The binder covers an arginine-rich surface of a helix-turn-helix transcriptional regulator from Gammaproteobacteria, made up of helices and glycine-containing loops. It is an antibody Fv, and both its heavy and light chains touch this surface.

Target sequence: MRPECLTPFSEHWCVPTGDEVREIIRRTGLTGGQVAKKVGLTGNGASRTVRRWISGETDISYAIWGILCDIAGIQAIWREREGD

Starting antibody: VH: DVQLQESGPSLVKPSQTLSLTCSVTGDSITNGPWSWIRKFPGNRLEYMGFVKSEDNKDYNPSLKSRISITRDTSKNQYYLDLNSVTTEDTATYYCANFGLDYWGQGTLVTVSA VL: DIVLTQSPATLSVTPGNSVSLSCRASQSVEENLHWYQQKSHESPRLLIKYASIRESGIPSRFSGSGSGTDFTLSINSVETEDFGMYFCQQHDASPLTFGGGTKLEIK

Computed backbone of the complex, before any changes:
Amino acid sequence: MRPECLTPFSEHWCVPTGDEVREIIRRTGLTGGQVAKKVGLTGNGASRTVRRWISGETDISYAIWGILCDIAGIQAIWREREGD
Amino acid sequence: DVQLQESGPSLVKPSQTLSLTCSVTGDSITNGPWSWIRKFPGNRLEYMGFVKSEDNKDYNPSLKSRISITRDTSKNQYYLDLNSVTTEDTATYYCANFGLDYWGQGTLVTVSA
Amino acid sequence: DIVLTQSPATLSVTPGNSVSLSCRASQSVEENLHWYQQKSHESPRLLIKYASIRESGIPSRFSGSGSGTDFTLSINSVETEDFGMYFCQQHDASPLTFGGGTKLEIK
Repeated sequence: MRPECLTPFSEHWCVPTGDEVREIIRRTGLTGGQVAKKVGLTGNGASRTVRRWISGETDISYAIWGILCDIAGIQAIWREREGD
Repeated sequence: DVQLQESGPSLVKPSQTLSLTCSVTGDSITNGPWSWIRKFPGNRLEYMGFVKSEDNKDYNPSLKSRISITRDTSKNQYYLDLNSVTTEDTATYYCANFGLDYWGQGTLVTVSA
Repeated sequence: DIVLTQSPATLSVTPGNSVSLSCRASQSVEENLHWYQQKSHESPRLLIKYASIRESGIPSRFSGSGSGTDFTLSINSVETEDFGMYFCQQHDASPLTFGGGTKLEIK
């Protein structure tokens, strides 16, 4: 997991790769159906959207990535760290 | 690279508790969840459950209250306890991560009088 | 529980020929279906994730397709190392479940 994917949003934030998205999803302990619901995806095609992130076909948004990181137990990536 | 290895007895008597250990290397147990799966004679696979933390576990309802999955972060290990076993619990037991990308080698446990 | 039904139970093939293995789910699992290979005396090996994404290191002769309830694993030009058991596994809903498997054997 690259640290530049776990920073507050800025021009320096790097979009996670499909493999990085899959790793974070694994850490959540959520099933595929649960992942879609937790990030607010509904209706037909919700799991296809997630699959496209994992394949690298489309980029995950910072906001959805942040929610997944929080569920996975990583600190809220949008917050500035004190002392930084 | 993540590696998992099962250890424990290969023979357990009916009515006893089956207890297995999974040792994890190449990743922290705190990055879980971590799973147990078993394969019965005849090639049927059953997902048994996972542990993520003491307050975050999920068990297959088919195992009801017989199953407990716990972890020890200081040893980087997690454990399976299956109570009140019968011959129907004879299987090869695997540990794996939640995504089922990384599996242990499996350990055959025979339940026999 | 979501039941995964694999067919055929046994598939005999001459090396060099192509095969397709079927997995049908009792309800939609969307794309949350994975394929595993298990050879004798080995642990399962992930081949295809999310119906169609080949895992890193898996030969390109393996491919997956399908969505919802009907899924196919295709093996183009079967090689001798491909013989063994193949399982589908759904990750859409708890409890996670596996299909009954297809045994791929030499004809």

All structures and binding changes described here are computational predictions, not observations. Residues are numbered sequentially along each chain, not by an antibody scheme. Each design is made from, and compared with, the best so far, called the reference.

## Design 1

Would heavy-chain N31→T/G32→W make a stronger or weaker candidate? Much weaker, by prediction. In the reference, heavy-chain N31 rests against target R27, while its neighbour G32 grazes target R26 and R27. The variant cannot be placed reliably, so its contacts are unknown. Tryptophan may not fit where glycine sits, but either replacement could be responsible.

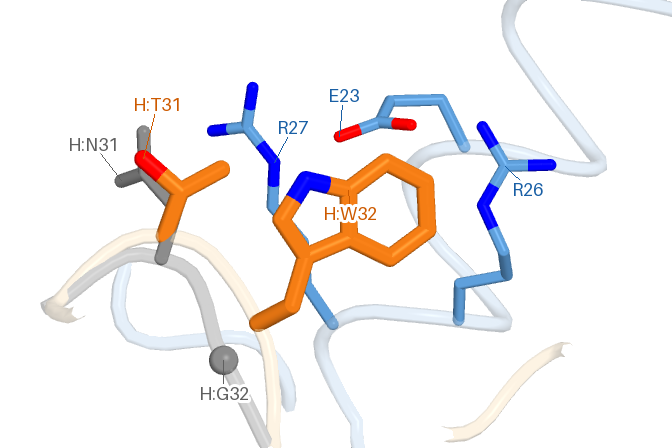
Heavy-chain N31→T/G32→W overlaid on the reference pose, with old side chains gray, new ones orange and target E23, R26 and R27 blue. Throughout, dashed lines are the polar contacts of just the one model drawn; the text counts only contacts that most of the models share.

## Design 2

Does heavy-chain F98→V/light-chain E31→D give a weaker or stronger partner? Far weaker, the model suggests, with no settled pose. The original phenylalanine lies against target G29 and L30, and the glutamate forms a salt bridge with target R48. Valine may cover that target loop less well than a broad ring, though this pair alone cannot show it.

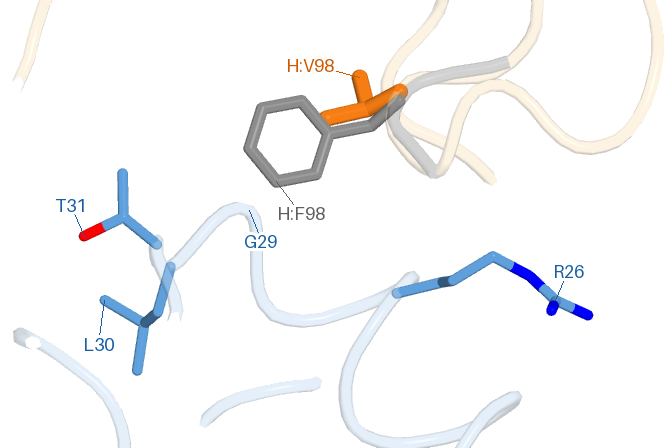
Heavy-chain F98→V on the reference pose, beside target R26, G29, L30 and T31.

## Design 3

What binding outcome is expected from light-chain I53→H/A93→S? Likely a severe impairment relative to the reference. Light-chain I53 nestles against target R51, I54 and S55, whereas light-chain A93 only brushes target T31. A polar histidine ring may suit the isoleucine's site poorly, but no dependable pose emerges, and the serine may contribute.

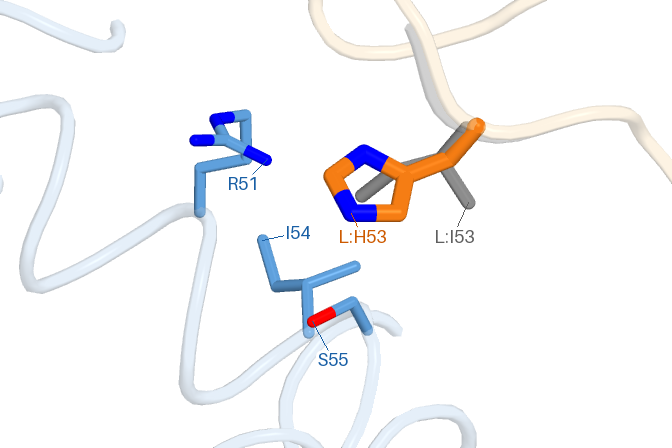
Light-chain I53→H on the reference pose, with target R51, I54 and S55.

## Design 4

Which binds more tightly, heavy-chain F50→I/light-chain I53→R or the reference? The reference, by a wide predicted margin. Heavy-chain F50 hardly reaches target G29, though it could support nearby antibody loops. Arginine at light-chain 53 would bring positive charge toward target R51. Repulsion is plausible, but the variant's placement is too uncertain to confirm it.

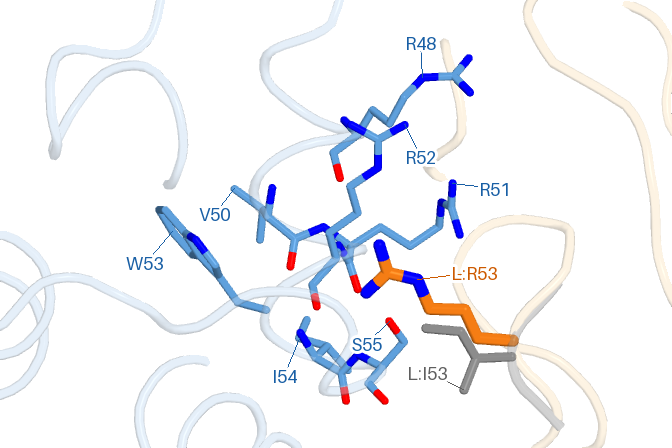
Light-chain I53→R superimposed on the reference pose, near target R51, I54 and S55.

## Design 5

Would heavy-chain N97→Q tighten or loosen the grip? Loosen it greatly, the model predicts. The asparagine only skims target R26, and glutamine keeps its amide while adding one methylene. Even so, no convincing complex results. The contacts do not explain this loss.

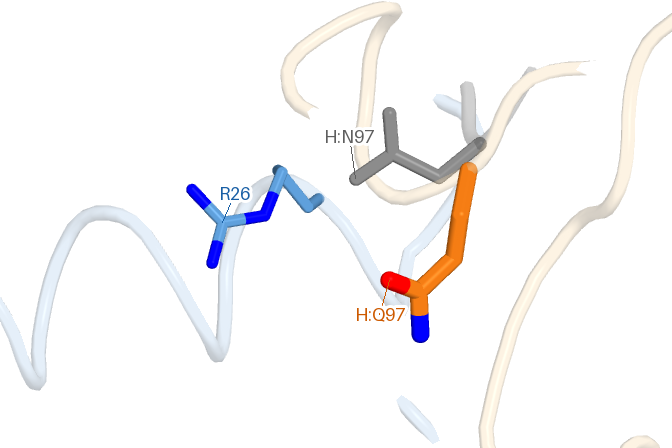
Heavy-chain N97→Q on the reference pose, next to target R26.

## Design 6

Does heavy-chain N31→T/D101→S gain or lose affinity? It loses a great deal of predicted affinity, and its pose is unresolved. Heavy-chain D101 forms salt bridges with target R22 and R26, which neutral serine cannot do. That is a plausible cost, although the threonine also alters a side chain lying against target R27.

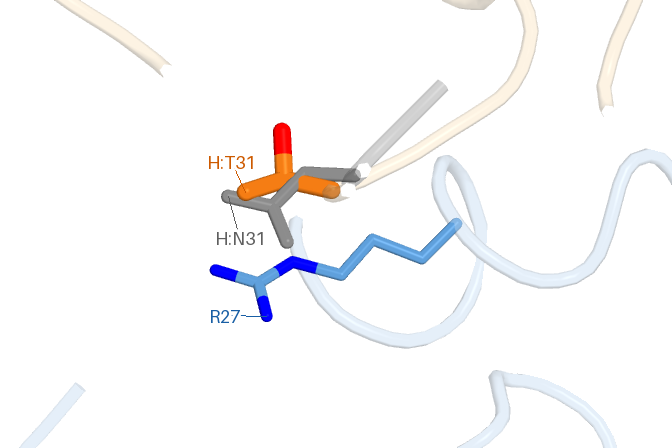
Heavy-chain N31→T on the reference pose, beside target R27.

## Design 7

Would heavy-chain N31→R/K52→L be a stronger or weaker candidate? Much weaker, it seems from the model, which finds no reliable pose. Heavy-chain K52 hydrogen-bonds to the backbone of target T28 and I71, something leucine's side chain cannot do. The new arginine would also sit beside positively charged target R27. Either could hurt.

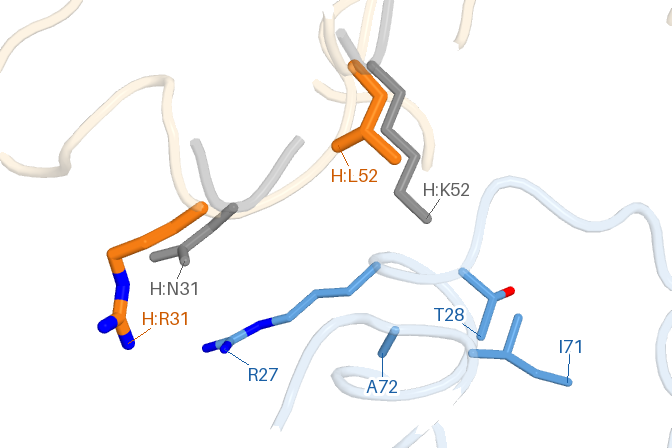
Heavy-chain N31→R/K52→L on the reference pose, with target R27, T28, I71 and A72.

## Design 8

Is heavy-chain G32→A/light-chain E31→R a weaker or stronger partner? Far weaker, as computed, and its new contacts are unclear. Light-chain E31 lies against target R48 and R51, so reversing its charge probably turns attraction into repulsion. The alanine could also crowd its own loop near target R26 and R27.

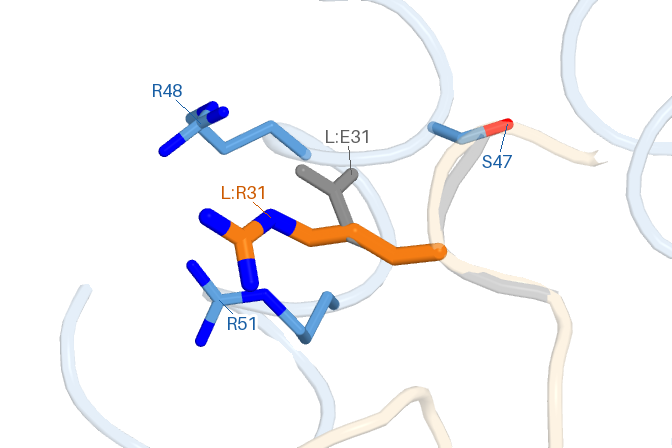
Light-chain E31→R overlaid on the reference pose, near target S47, R48 and R51.

## Design 9

What binding outcome is expected from light-chain E31→D alone? Likely comparable to the reference, which is retained. The shorter acid forms its salt bridge with target R51 instead of R48, and its backbone hydrogen-bonds to target S47. Heavy-chain N31 also gains a backbone hydrogen bond to target R27. Either acid seems to serve here, which points to heavy-chain F98→V as the likelier problem in design 2.

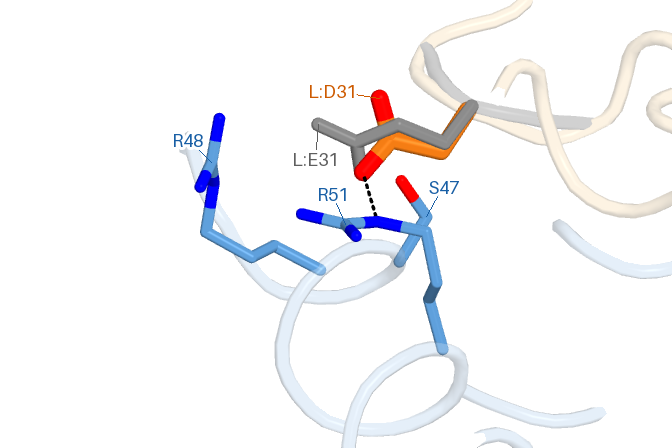
Light-chain E31→D with target S47, R48 and R51.

## Design 10

Which binds more tightly, heavy-chain N31→D/F98→D or the reference? The reference is predicted to, by far, and the variant has no trustworthy pose. Acids might seem suited to this basic target, but one displaces the ring covering uncharged target G29 and L30. Lost packing may outweigh any attraction between the other acid and target R27.

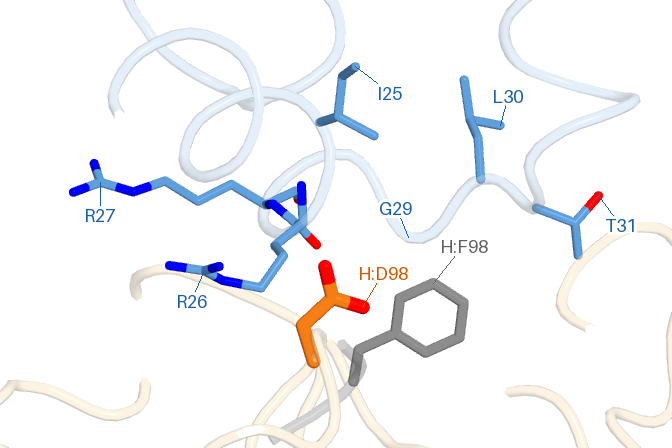
Heavy-chain F98→D on the reference pose, near target R26, G29 and L30.

## Design 11

Would light-chain E31→D/H91→N tighten or loosen the grip? Loosen it sharply in the model, leaving the pose in doubt. Because the aspartate alone is tolerated, suspicion falls on the asparagine or the combination. Light-chain H91 hydrogen-bonds to target G32, backbone to backbone. Asparagine could do the same, so the histidine side chain may help position its loop.

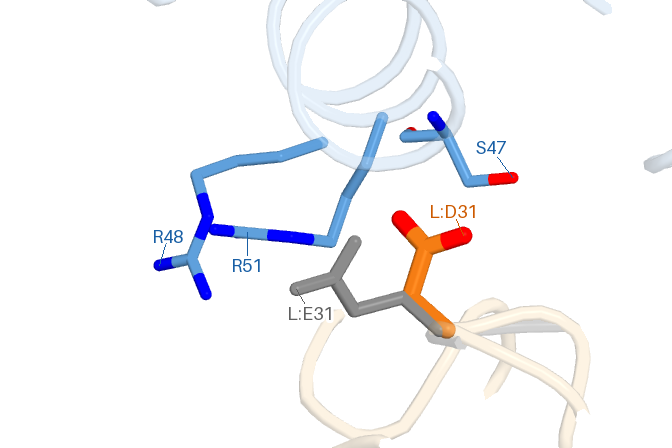
Light-chain E31→D on the reference pose, beside target S47, R48 and R51.

## Design 12

Does heavy-chain G99→D gain or lose affinity? It gains predicted affinity and becomes the reference. Glycine offers target R22 only a backbone hydrogen bond, whereas aspartate forms a salt bridge with it and leans against target R26. The benefit probably comes from adding a complementary charge without giving up an existing side chain.

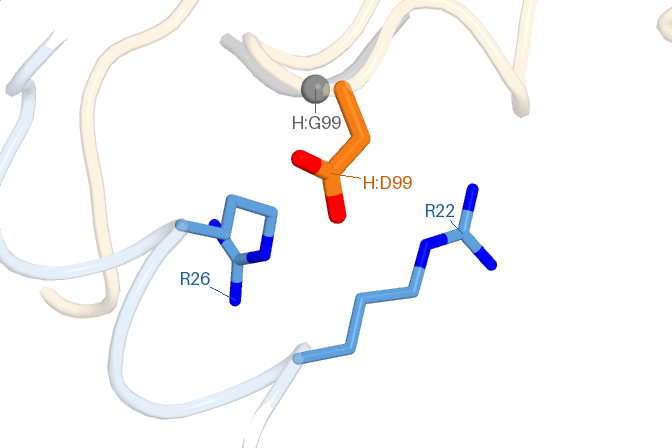
Heavy-chain G99→D with target R22 and R26.

## Design 13

Would light-chain D92→E/S94→A be a stronger or weaker candidate? Stronger, by prediction, and both replacements join heavy-chain D99 in the reference. The glutamate keeps the aspartate's hydrogen bonds to target T31 and G33, and alanine, like serine, just grazes target T31. Elsewhere, light-chain Y50 gains contact with target V50, while light-chain N32 loses its packing against target G32. A subtle repositioning may help, but neither replacement can be credited alone.

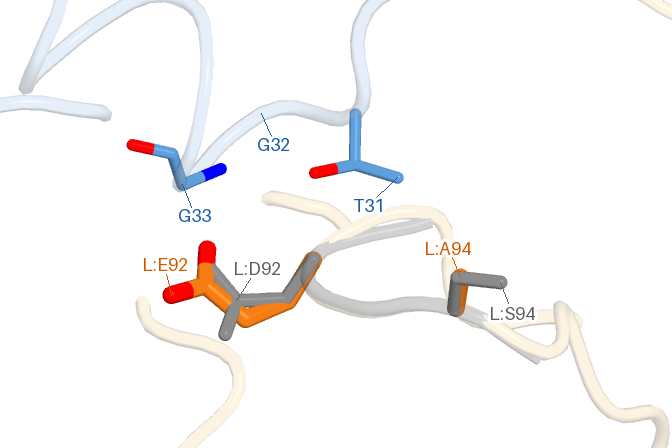
Light-chain D92→E/S94→A with target T31, G32 and G33.

## Design 14

Is heavy-chain P33→N/F98→V a weaker or stronger partner? Much weaker, it appears from the model, with no clear placement. The reference's proline touches target R27, and its phenylalanine spans target R26, G29 and L30. Asparagine may relax the antibody loop while valine shrinks the contact surface; their shares cannot be separated.

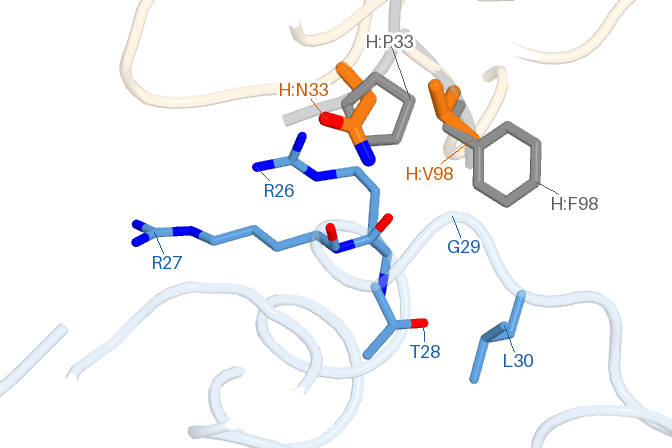
Heavy-chain P33→N/F98→V on the reference pose, along target R26 through L30.

## Design 15

What binding outcome is expected from heavy-chain K52→D/light-chain I53→W? Likely a large impairment, with the new contacts undetermined. The lysine now donates hydrogen bonds to the backbone of target R27 and I71, a role aspartate cannot fill. Tryptophan may also be too bulky for the isoleucine's place against target R51, I54 and S55.

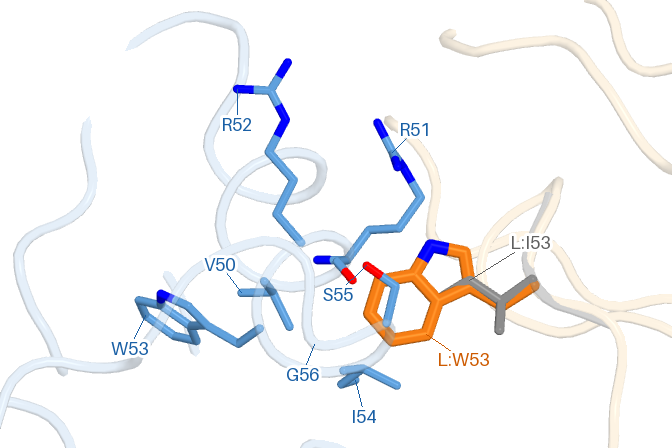
Light-chain I53→W on the reference pose, near target R51, I54 and S55.

## Design 16

Which binds more tightly, heavy-chain F98→G/light-chain E31→Q or the reference? The reference, by a large computed margin. Glycine removes the ring over target R26, G29 and L30, and glutamine removes the charge that now pairs with target R51. Both losses could matter, though the variant yields no credible pose to inspect.

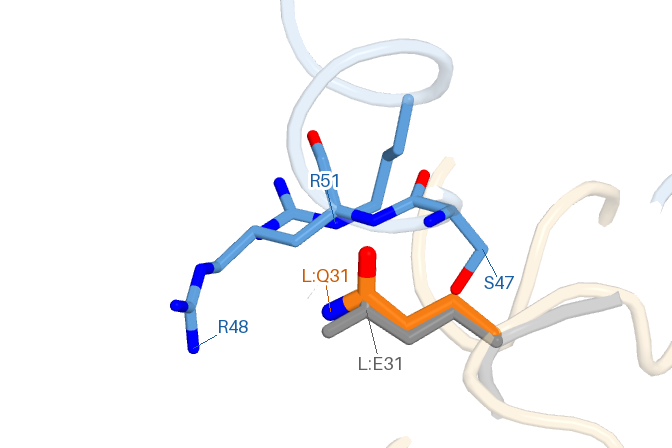
Light-chain E31→Q on the reference pose, with target S47, R48 and R51.

## What this target wants

The best overall is design 13, carrying heavy-chain G99→D and light-chain D92→E/S94→A. It is predicted to bind far better than the starting antibody, with a confidently modelled interface.

Final antibody: VH: DVQLQESGPSLVKPSQTLSLTCSVTGDSITNGPWSWIRKFPGNRLEYMGFVKSEDNKDYNPSLKSRISITRDTSKNQYYLDLNSVTTEDTATYYCANFDLDYWGQGTLVTVSA VL: DIVLTQSPATLSVTPGNSVSLSCRASQSVEENLHWYQQKSHESPRLLIKYASIRESGIPSRFSGSGSGTDFTLSINSVETEDFGMYFCQQHEAAPLTFGGGTKLEIK

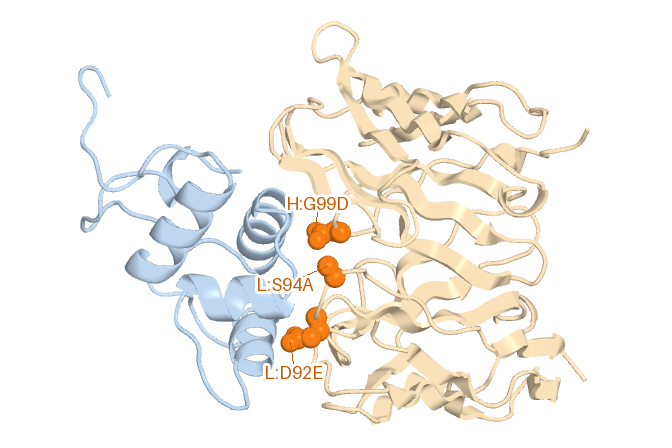
The final complex, with the target pale blue, the binder pale orange and side chains that differ from the start as orange spheres.

The predictions favor acids placed directly against target arginines. Heavy-chain D99 and D101 and light-chain E55 all pair with target R22. Light-chain E31 pairs with target R51, and aspartate there appears equivalent in the starting antibody.

They also favor keeping the nonpolar packing: an aromatic ring at heavy-chain 98 over target G29 and L30, and light-chain Y50 and compact, aliphatic I53 against target R51 and I54. The target's backbone is held by a hydrogen-bond donor, heavy-chain K52, and by light-chain H91 and E92, the latter favored together with A94.

The models argue against shrinking heavy-chain F98, placing positive charge near target arginines, or adding acids at the expense of packing or hydrogen-bond donors. These warnings rest on paired replacements, so individual blame is uncertain. Heavy-chain N97 adds a caution: even a residue with little target contact may not tolerate a conservative replacement.